The target is glutamine-dependent NAD(+) synthetase.

Target sequence: MGRKVTLATCSLNQWALDFNGNLSRILKSIEIAKKEGAKYRLGPELEICGYGCADHFYESDTLLHCFQVLKSLLESPLTQDIICDVGMPIMHHNVRYNCRVIFLNKKILLIRPKMLLANHGNNREFRWFSPWSQPRSVSL

Starting minibinder: GPDRPSFLFRVTPENFESVYEAAPDLAEILARRGERPTFTVEGDDPDLARRVADAFQRTYRALQ

Predicted complex (target, then binder):
Amino acid sequence: MGRKVTLATCSLNQWALDFNGNLSRILKSIEIAKKEGAKYRLGPELEICGYGCADHFYESDTLLHCFQVLKSLLESPLTQDIICDVGMPIMHHNVRYNCRVIFLNKKILLIRPKMLLANHGNNREFRWFSPWSQPRSVSL
Amino acid sequence: GPDRPSFLFRVTPENFESVYEAAPDLAEILARRGERPTFTVEGDDPDLARRVADAFQRTYRALQ
């Protein structure tokens, strides 16, 4: 028998644009996952800024603060030795994508832009984001 | 042959969509890092568990 690797999922009560509070809740969830033996922590969509930022997604300060939170996560000792999968907006060639950023031990391993956006009811992701149209494995 | 790490995923109705979307990305990461995993998916709904396992395996095999 080989060794087992556990995946942890979490639900967080993130608040739009509460970057310090959101960071604290992300770090706490990672600490809990590590204590339970997880080697992969999968967080909720857009957890760094909160899902409900609405038109604030257009603001450059929103993107800057998300990057600052990501930097704090990468540098924290709490995120070492567990693969972390976090949600944030990313601007690439003047297009905003709803992304998952996957990192381990201070290194980003994969950035995955969402390809199928929610587009009904109260979920208006096309208002602020574009679907990714490139191949899923383009980095090869 | 050499021992391979065995990955265990616990799938519930509540986490299925998230785990299903993440499983191919984890497979890609492990493949690029040279890991040779085996994997087991558990859950009370065997159809959900099977779908997660299939998503993982398809991506991992495509990168071999």
């Amino acid at each position: 028998m080989g060794r087992k690797v556990t995946l942890a999922t979490c639900s967080l009560n993130q608040w739009a644009l509460d970057f310090n509070g959101n960071l604290s809740r992300i770090l706490k969830s990672i600490e809990i996952a590590k204590k339970e033996g997880a080697k992969y922590r999968l967080g909720p969509e857009l957890e760094i800024c909160g899902y409900g930022c609405a038109d604030h997604f257009y603001e450059s300060d929103t993107l800057l603060h998300c990057f600052q939170v990501l930097k704090s996560l990468l540098e924290s000792p709490l995120t070492q030795d567990i693969i972390c999968d976090v949600g944030m907006p990313i601007m690439h060639h003047n297009v905003r994508y709803n992304c998952r950023v996957i990192f381990l031990n201070k290194k980003i391993l994969l950035i995955r832009p969402k390809m199928l956006l929610a587009n009904h009811g109260n979920n208006r992701e096309f208002r602020w984001f574009s679907p990714w149209s490139q191949p899923r494995s383009v980095s090869l | 042959g050499p021992d391979r790490p065995s990955f265990l995923f616990r799938v519930t109705p509540e986490n299925f969509e998230s785990v299903y979307e993440a499983a191919p990305d984890l497979a890609e990461i492990l493949a690029r890092r040279g890991e040779r995993p085996t994997f087991t998916v558990e859950g009370d709904d065997p159809d959900l568990a099977r779908r997660v396992a299939d998503a993982f395996q398809r991506t991992y095999r495509a990168l071999q």

All structures and effects here come from computation, and none has been measured in an experiment.

What does S6W/N15Q do to the starting design?

Prediction: It underperforms by a wide margin in silico. In the template, the binder's Ser6 pairs its backbone with target Arg3 and Val5, while its Asn15 rests against target Thr9. The variant cannot be placed reliably, so either enlargement could be responsible.

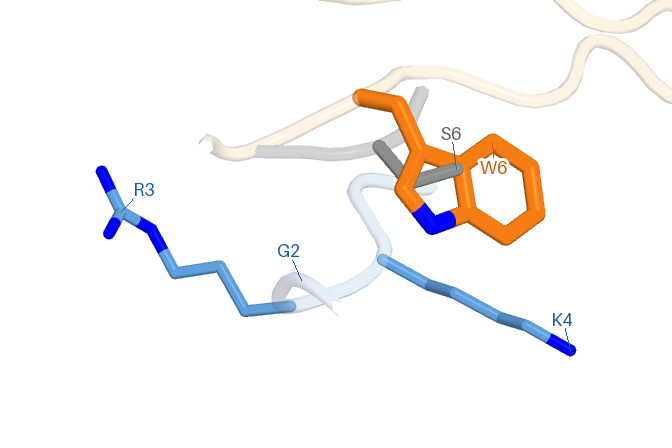
S6W overlaid on the earlier pose near target Gly2, Arg3 and Lys4, with the old side chain gray, the new one orange and the target blue. In every panel, a dashed line is a polar contact in that particular model; some don't hold up in repeat predictions, and the text doesn't count them.

How does L8R/R33M fare?

Prediction: This variant outperforms in silico and becomes the template. In the binder's first strand, Leu8 makes backbone hydrogen bonds with target Val5, and Arg8 extends them to Leu7. Longer strand pairing may outweigh the nearby positive charge of target Lys4. Binder position 33 only grazes target Leu104 before and after, though its contribution cannot be separated.

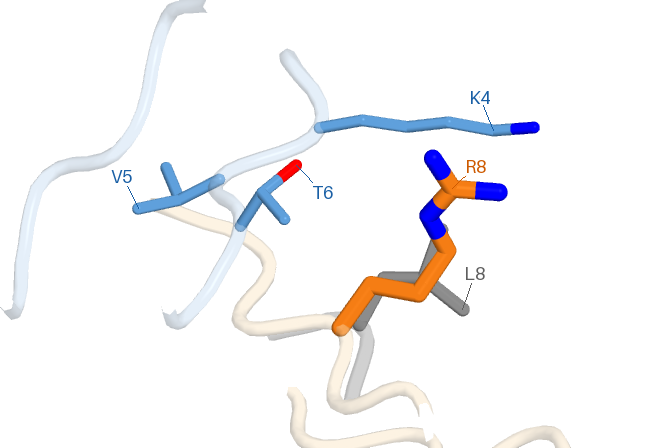
L8R beside target Lys4, Val5 and Thr6.

What happens with R4W/D25F?

Prediction: The pair badly underperforms in silico, leaving the pose uncertain. The binder's Arg4 hardly reaches the target, but its helical Asp25 forms salt bridges with target Arg100, Arg112 and Arg136. Phenylalanine cannot balance those charges, making it the likelier culprit.

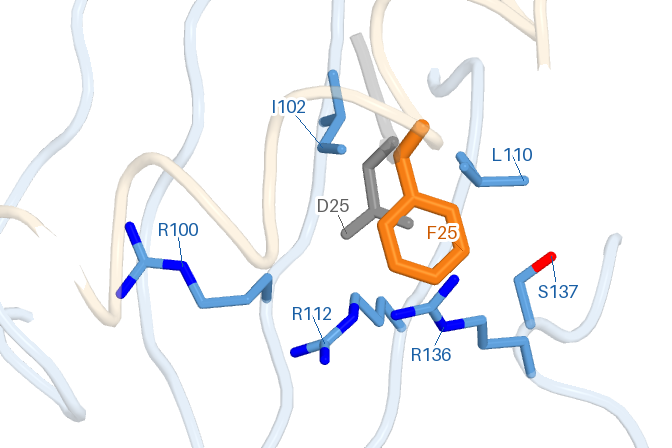
D25F among target Arg100, Arg112 and Arg136.

And P2M/N15Y, both in binder loops?

Prediction: It falls far below the template in silico, with no dependable docking. Binder Pro2 has no lasting contact to lose, whereas Asn15 hydrogen-bonds to target Thr9. A bulky tyrosine may be unable to reproduce that short polar link.

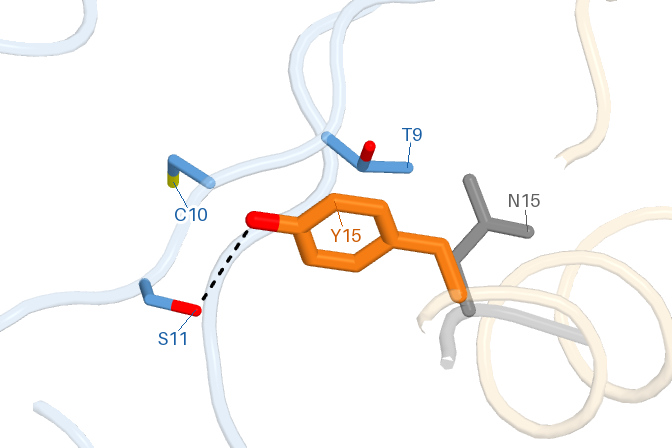
N15Y near target Thr9, Cys10 and Ser11.

What is the effect of S6A/I29K?

Prediction: The variant underperforms sharply in silico and finds no clear pose. Alanine could in principle keep the backbone bonds of binder Ser6. The binder's Ile29, however, nestles against target Ile102, Leu109 and Leu110, where a charged lysine is probably costly to bury.

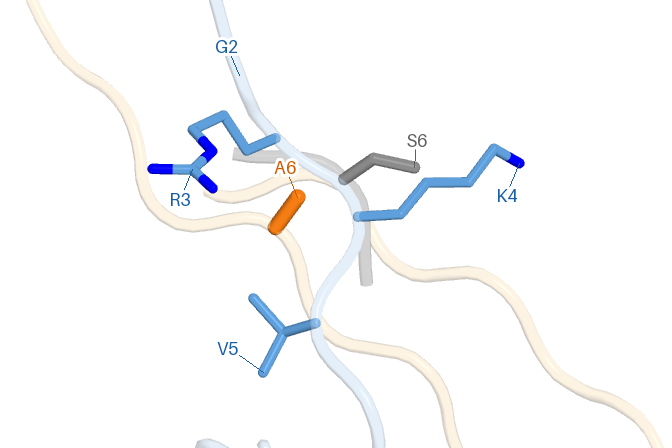
S6A beside target Arg3, Lys4 and Val5.

How about the neighboring mutations S6K/F7Y?

Prediction: Together they heavily underperform in silico. The binder's Ser6 pairs with target Arg3 and Val5, and its Phe7 leans on Val5, but neither replacement keeps a stable contact. Lysine adds positive charge near an already basic stretch, and tyrosine adds a hydroxyl to a nonpolar contact. Either might loosen the strand.

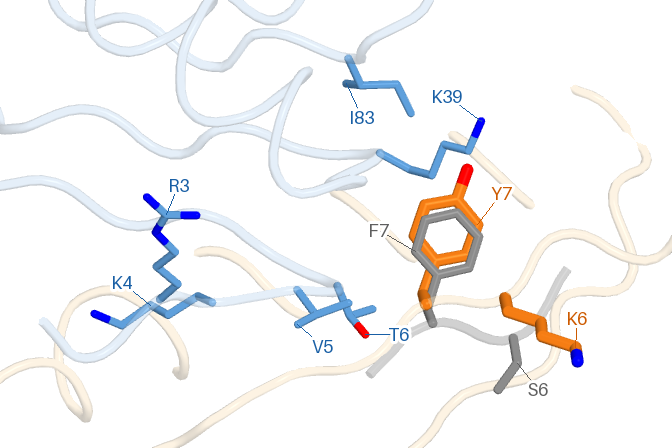
S6K/F7Y with target Arg3, Lys4, Val5 and Thr6.

Where does R8Q/S18W land?

Prediction: It lands far behind the template in silico. Binder Arg8 pairs with target Val5 and Leu7, while Ser18 just brushes target Leu42. With no trustworthy pose for the variant, disturbed pairing and crowding by tryptophan both remain possible.

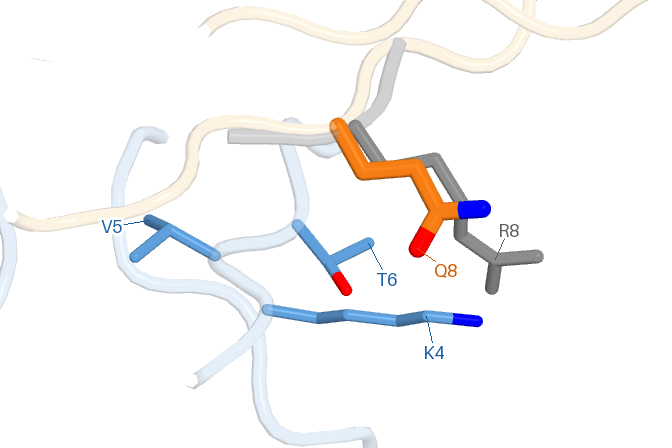
R8Q next to target Lys4, Val5 and Thr6.

What follows from R8I/D25E?

Prediction: The variant underperforms severely in silico, and its placement is unresolved. Glutamate preserves the charge that binder Asp25 offers target Arg100, Arg112 and Arg136, but it reaches farther. That geometry may matter, or the loss may come from replacing Arg8 in the paired strand.

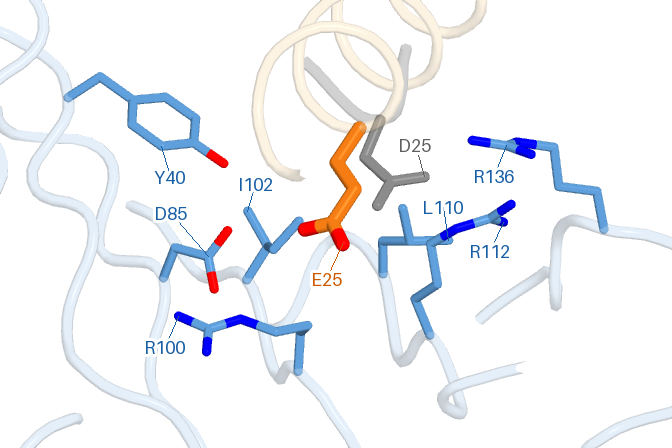
D25E facing target Arg100, Arg112 and Arg136.

How does P2R/N15H compare?

Prediction: It underperforms greatly in silico. Binder position 2 stays uninvolved. His15 still touches target Thr9 but trades Asn15's hydrogen bond there for one to target Ser11, which binder Glu14 also engages. These modest changes do not explain so large a drop.

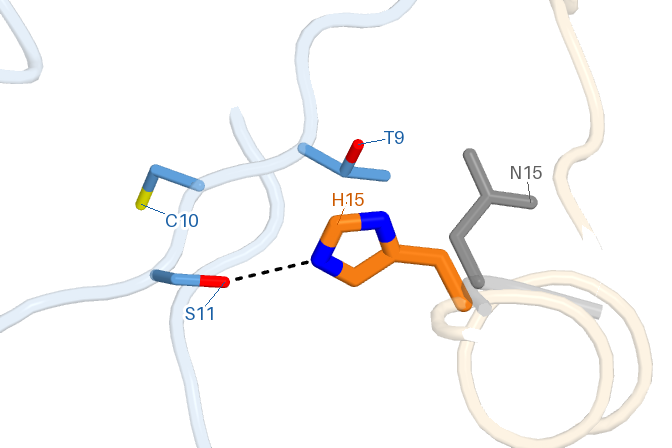
N15H by target Thr9, Cys10 and Ser11.

What does S18R/T40S bring?

Prediction: It outperforms in silico, and both mutations carry forward. Where binder Ser18 only skims target Leu42, the long Arg18 hydrogen-bonds to the backbone of target Cys10, Leu42 and Gly43. Binder position 40 makes no consistent contact either way, so these new bonds are the plausible source of the gain.

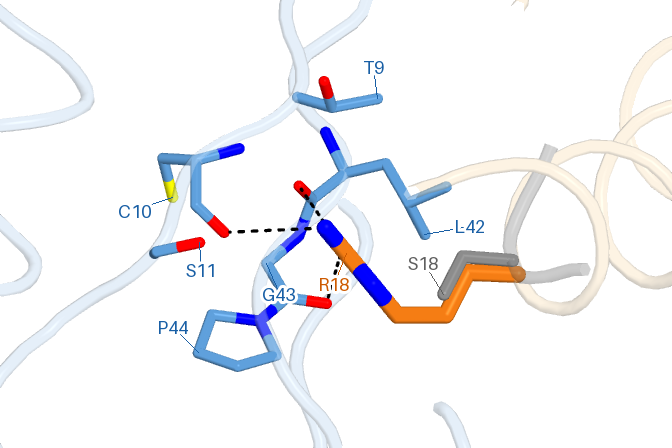
S18R near target Cys10, Leu42 and Gly43.

What comes of F9E/D25L?

Prediction: This combination substantially underperforms in silico, with no credible pose. It puts a charge where binder Phe9 meets the nonpolar target Leu7, and removes the charge with which Asp25 engages the target's arginines. Both mutations appear to mismatch their surroundings.

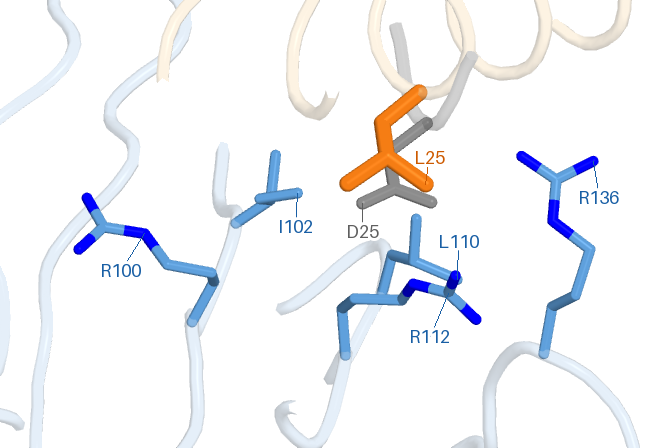
D25L amid target Arg100, Arg112 and Arg136.

How does R18E/P24A perform?

Prediction: The variant outperforms in silico and takes over as the template. Binder Glu18 gives up arginine's hydrogen bonds and only grazes target Leu42, while Ala24 loses most of proline's contact with target Arg136.

The pose also shifts. Binder Ser6 gains a backbone hydrogen bond to target Lys39, and Phe7 settles against target Lys39 and Ile83. Salt bridges from binder Asp25 to target Arg100 and from binder Glu28 to target Arg112 disappear. The benefit may lie in the new seating, which cannot be assigned to either mutation alone.

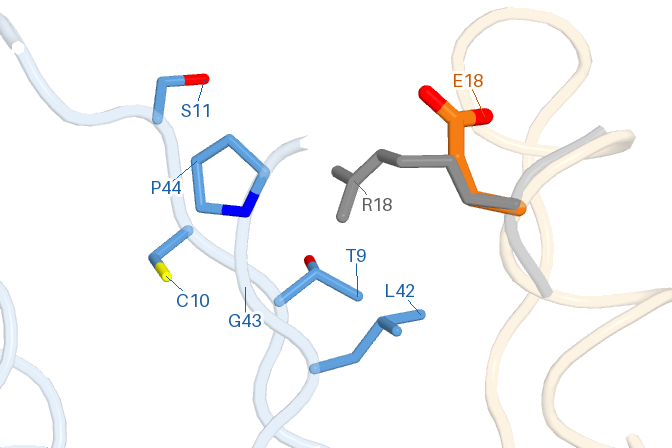
R18E with target Cys10, Leu42 and Gly43.

What about R8N/F9I in the first strand?

Prediction: It underperforms markedly in silico. Binder Arg8 now lies along target Arg3, Lys4 and Val5, hydrogen-bonding to Lys4 and Thr6, whereas Asn8 returns to the older pairing with Val5 and Leu7. Binder Ile9 keeps target Leu7 but misses Tyr40, which phenylalanine reaches. The strand's contacts with target Lys39 and Ile83 also vanish, suggesting that these shorter side chains fail to hold the new seating.

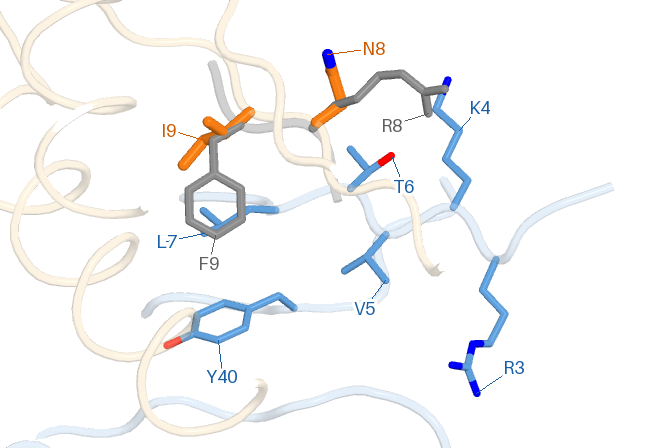
R8N/F9I along target Lys4, Val5, Thr6, Leu7 and Tyr40.

Where does R8I/D25L leave the design?

Prediction: It trails the template by a long way in silico and lacks a reliable pose. Binder Asp25, although close to target Asp85, still bridges to target Arg112 and Arg136. Leucine forfeits those bridges and isoleucine replaces the well-connected Arg8, so both halves of the interface may suffer.

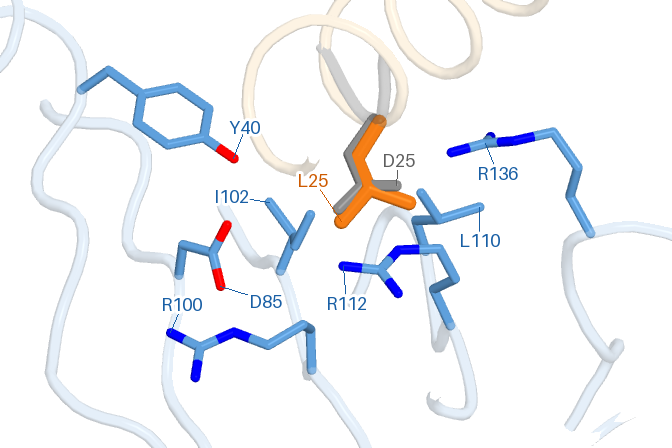
D25L overlaid on the earlier pose, near target Asp85, Arg112 and Arg136.

What is the result of F7N/R10V?

Prediction: The variant strongly underperforms in silico. Binder Phe7's contacts with target Lys39 and Ile83 give way to Asn7 contacts with target Ser29, Ile32 and Ala33. Binder Val10 only brushes target Thr9, whereas Arg10 lies against Val5. The helix regains its earlier salt bridges, but the strand loses its pairing with target Thr6, which apparently matters more.

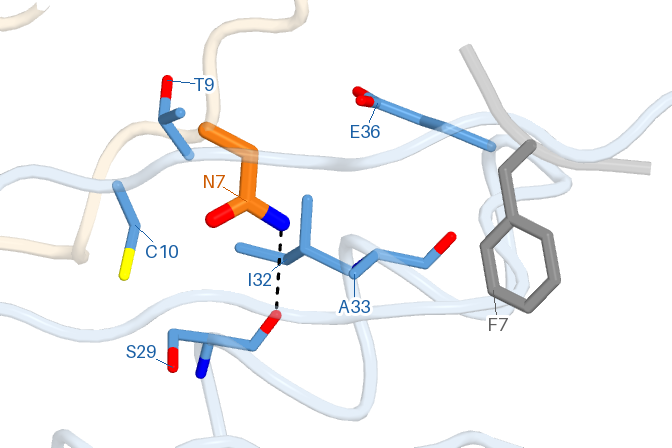
F7N near target Ser29, Ile32 and Ala33, with the old binder overlaid on the new pose.

And P5F/R8S?

Prediction: The pair drops well below the template in silico. Binder Phe5 adds a contact with target Arg3 that proline lacks, while Ser8 touches target Lys4 and pairs with Val5 instead of Thr6. The strand lets go of target Lys39 and Ile83, and its new backbone bonds to Arg3 and Val5 seem not to compensate.

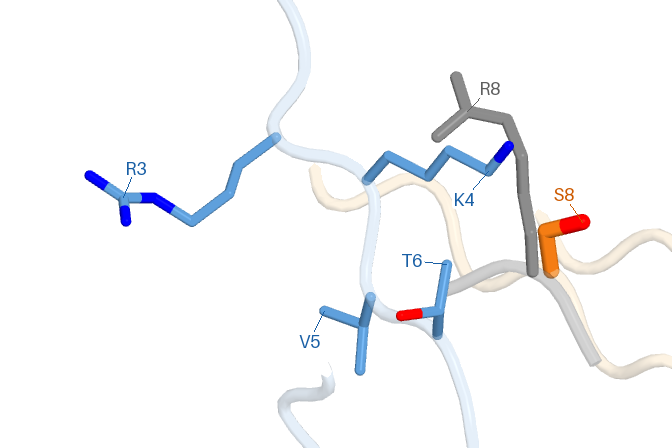
R8S alongside target Arg3, Lys4, Val5 and Thr6.

What do the two aspartates of S6D/R8D do?

Prediction: They underperform dramatically in silico. Acids might seem suited to target Arg3 and Lys4, yet the strand moves away, with binder Asp6 pairing with target Ser11 and Asp8 with Thr9. Binder Phe7 and Phe9 lose their grip on target Lys39, Ile83 and Leu7, which probably contributes to the loss.

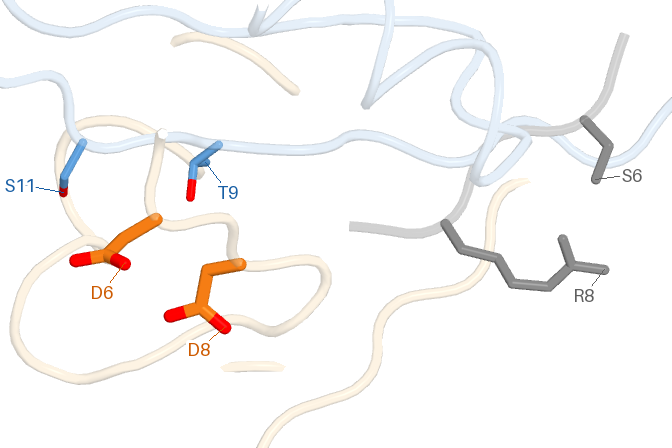
S6D/R8D by target Thr9 and Ser11, with the old binder overlaid on the new pose.

How does F9L/L26W turn out?

Prediction: It underperforms by a large margin in silico. Binder Leu26 touches target Tyr40, and Trp26 spreads further over Val5, Thr6, Leu7 and Lys39. Meanwhile, binder Leu9 loses Tyr40 and scarcely reaches Leu7. The pose shifts and the strand leaves target Lys39 and Ile83, perhaps because tryptophan competes for its space.

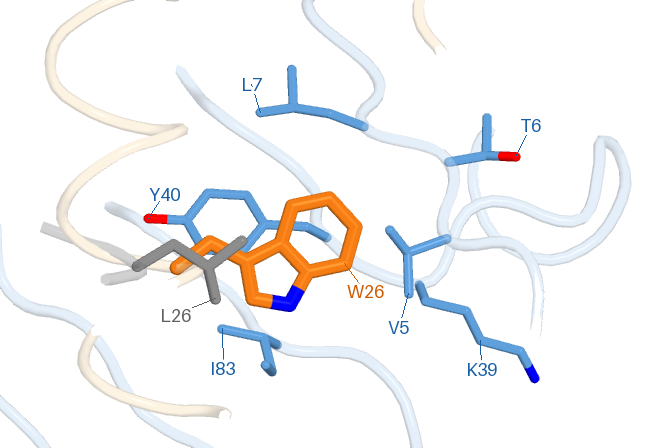
L26W against target Val5, Leu7, Lys39 and Tyr40.

The best design overall carries L8R/S18E/P24A/R33M/T40S. It far outperforms the starting design in silico and has a confidently modelled interface.

Final sequence: GPDRPSFRFRVTPENFEEVYEAAADLAEILARMGERPTFSVEGDDPDLARRVADAFQRTYRALQ

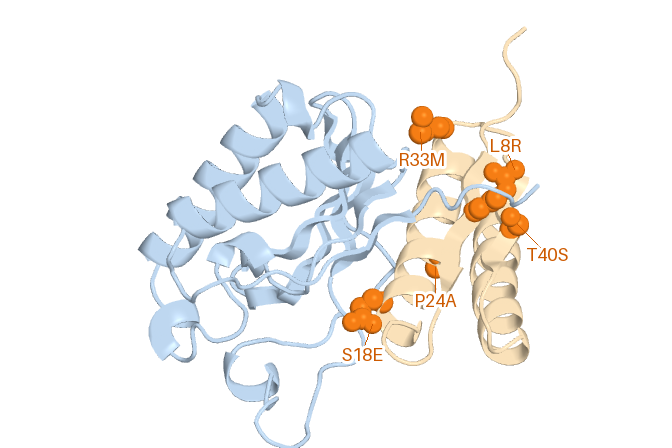
The final complex, with the target pale blue, the binder pale orange and side chains that differ from the start as orange spheres.

The predictions favor a binder that meets this target with a strand and a helix. In the strand, they favor a small Ser6, aromatic Phe7 against target Lys39 and Ile83, and Phe9 against target Leu7 and Tyr40. The long Arg8 pairs with target Thr6 despite the positive charges nearby, and Arg10 covers target Val5.

In the helix, they favor nonpolar Val19, Ala22 and Leu26 over target Leu7, Tyr40 and Leu42, with Ile29 against target Ile102, Leu109 and Leu110. Acidic Asp25 and Glu28 complement target Arg112 and Arg136. Binder position 18 accepts a long side chain of either charge.

The predictions disfavor removing the charge at binder position 25, adding charge at 9 or 29, shrinking Phe7, Arg8 or Phe9, and enlarging Asn15 or Leu26. Because every variant combines two mutations, these single-position preferences remain inferences.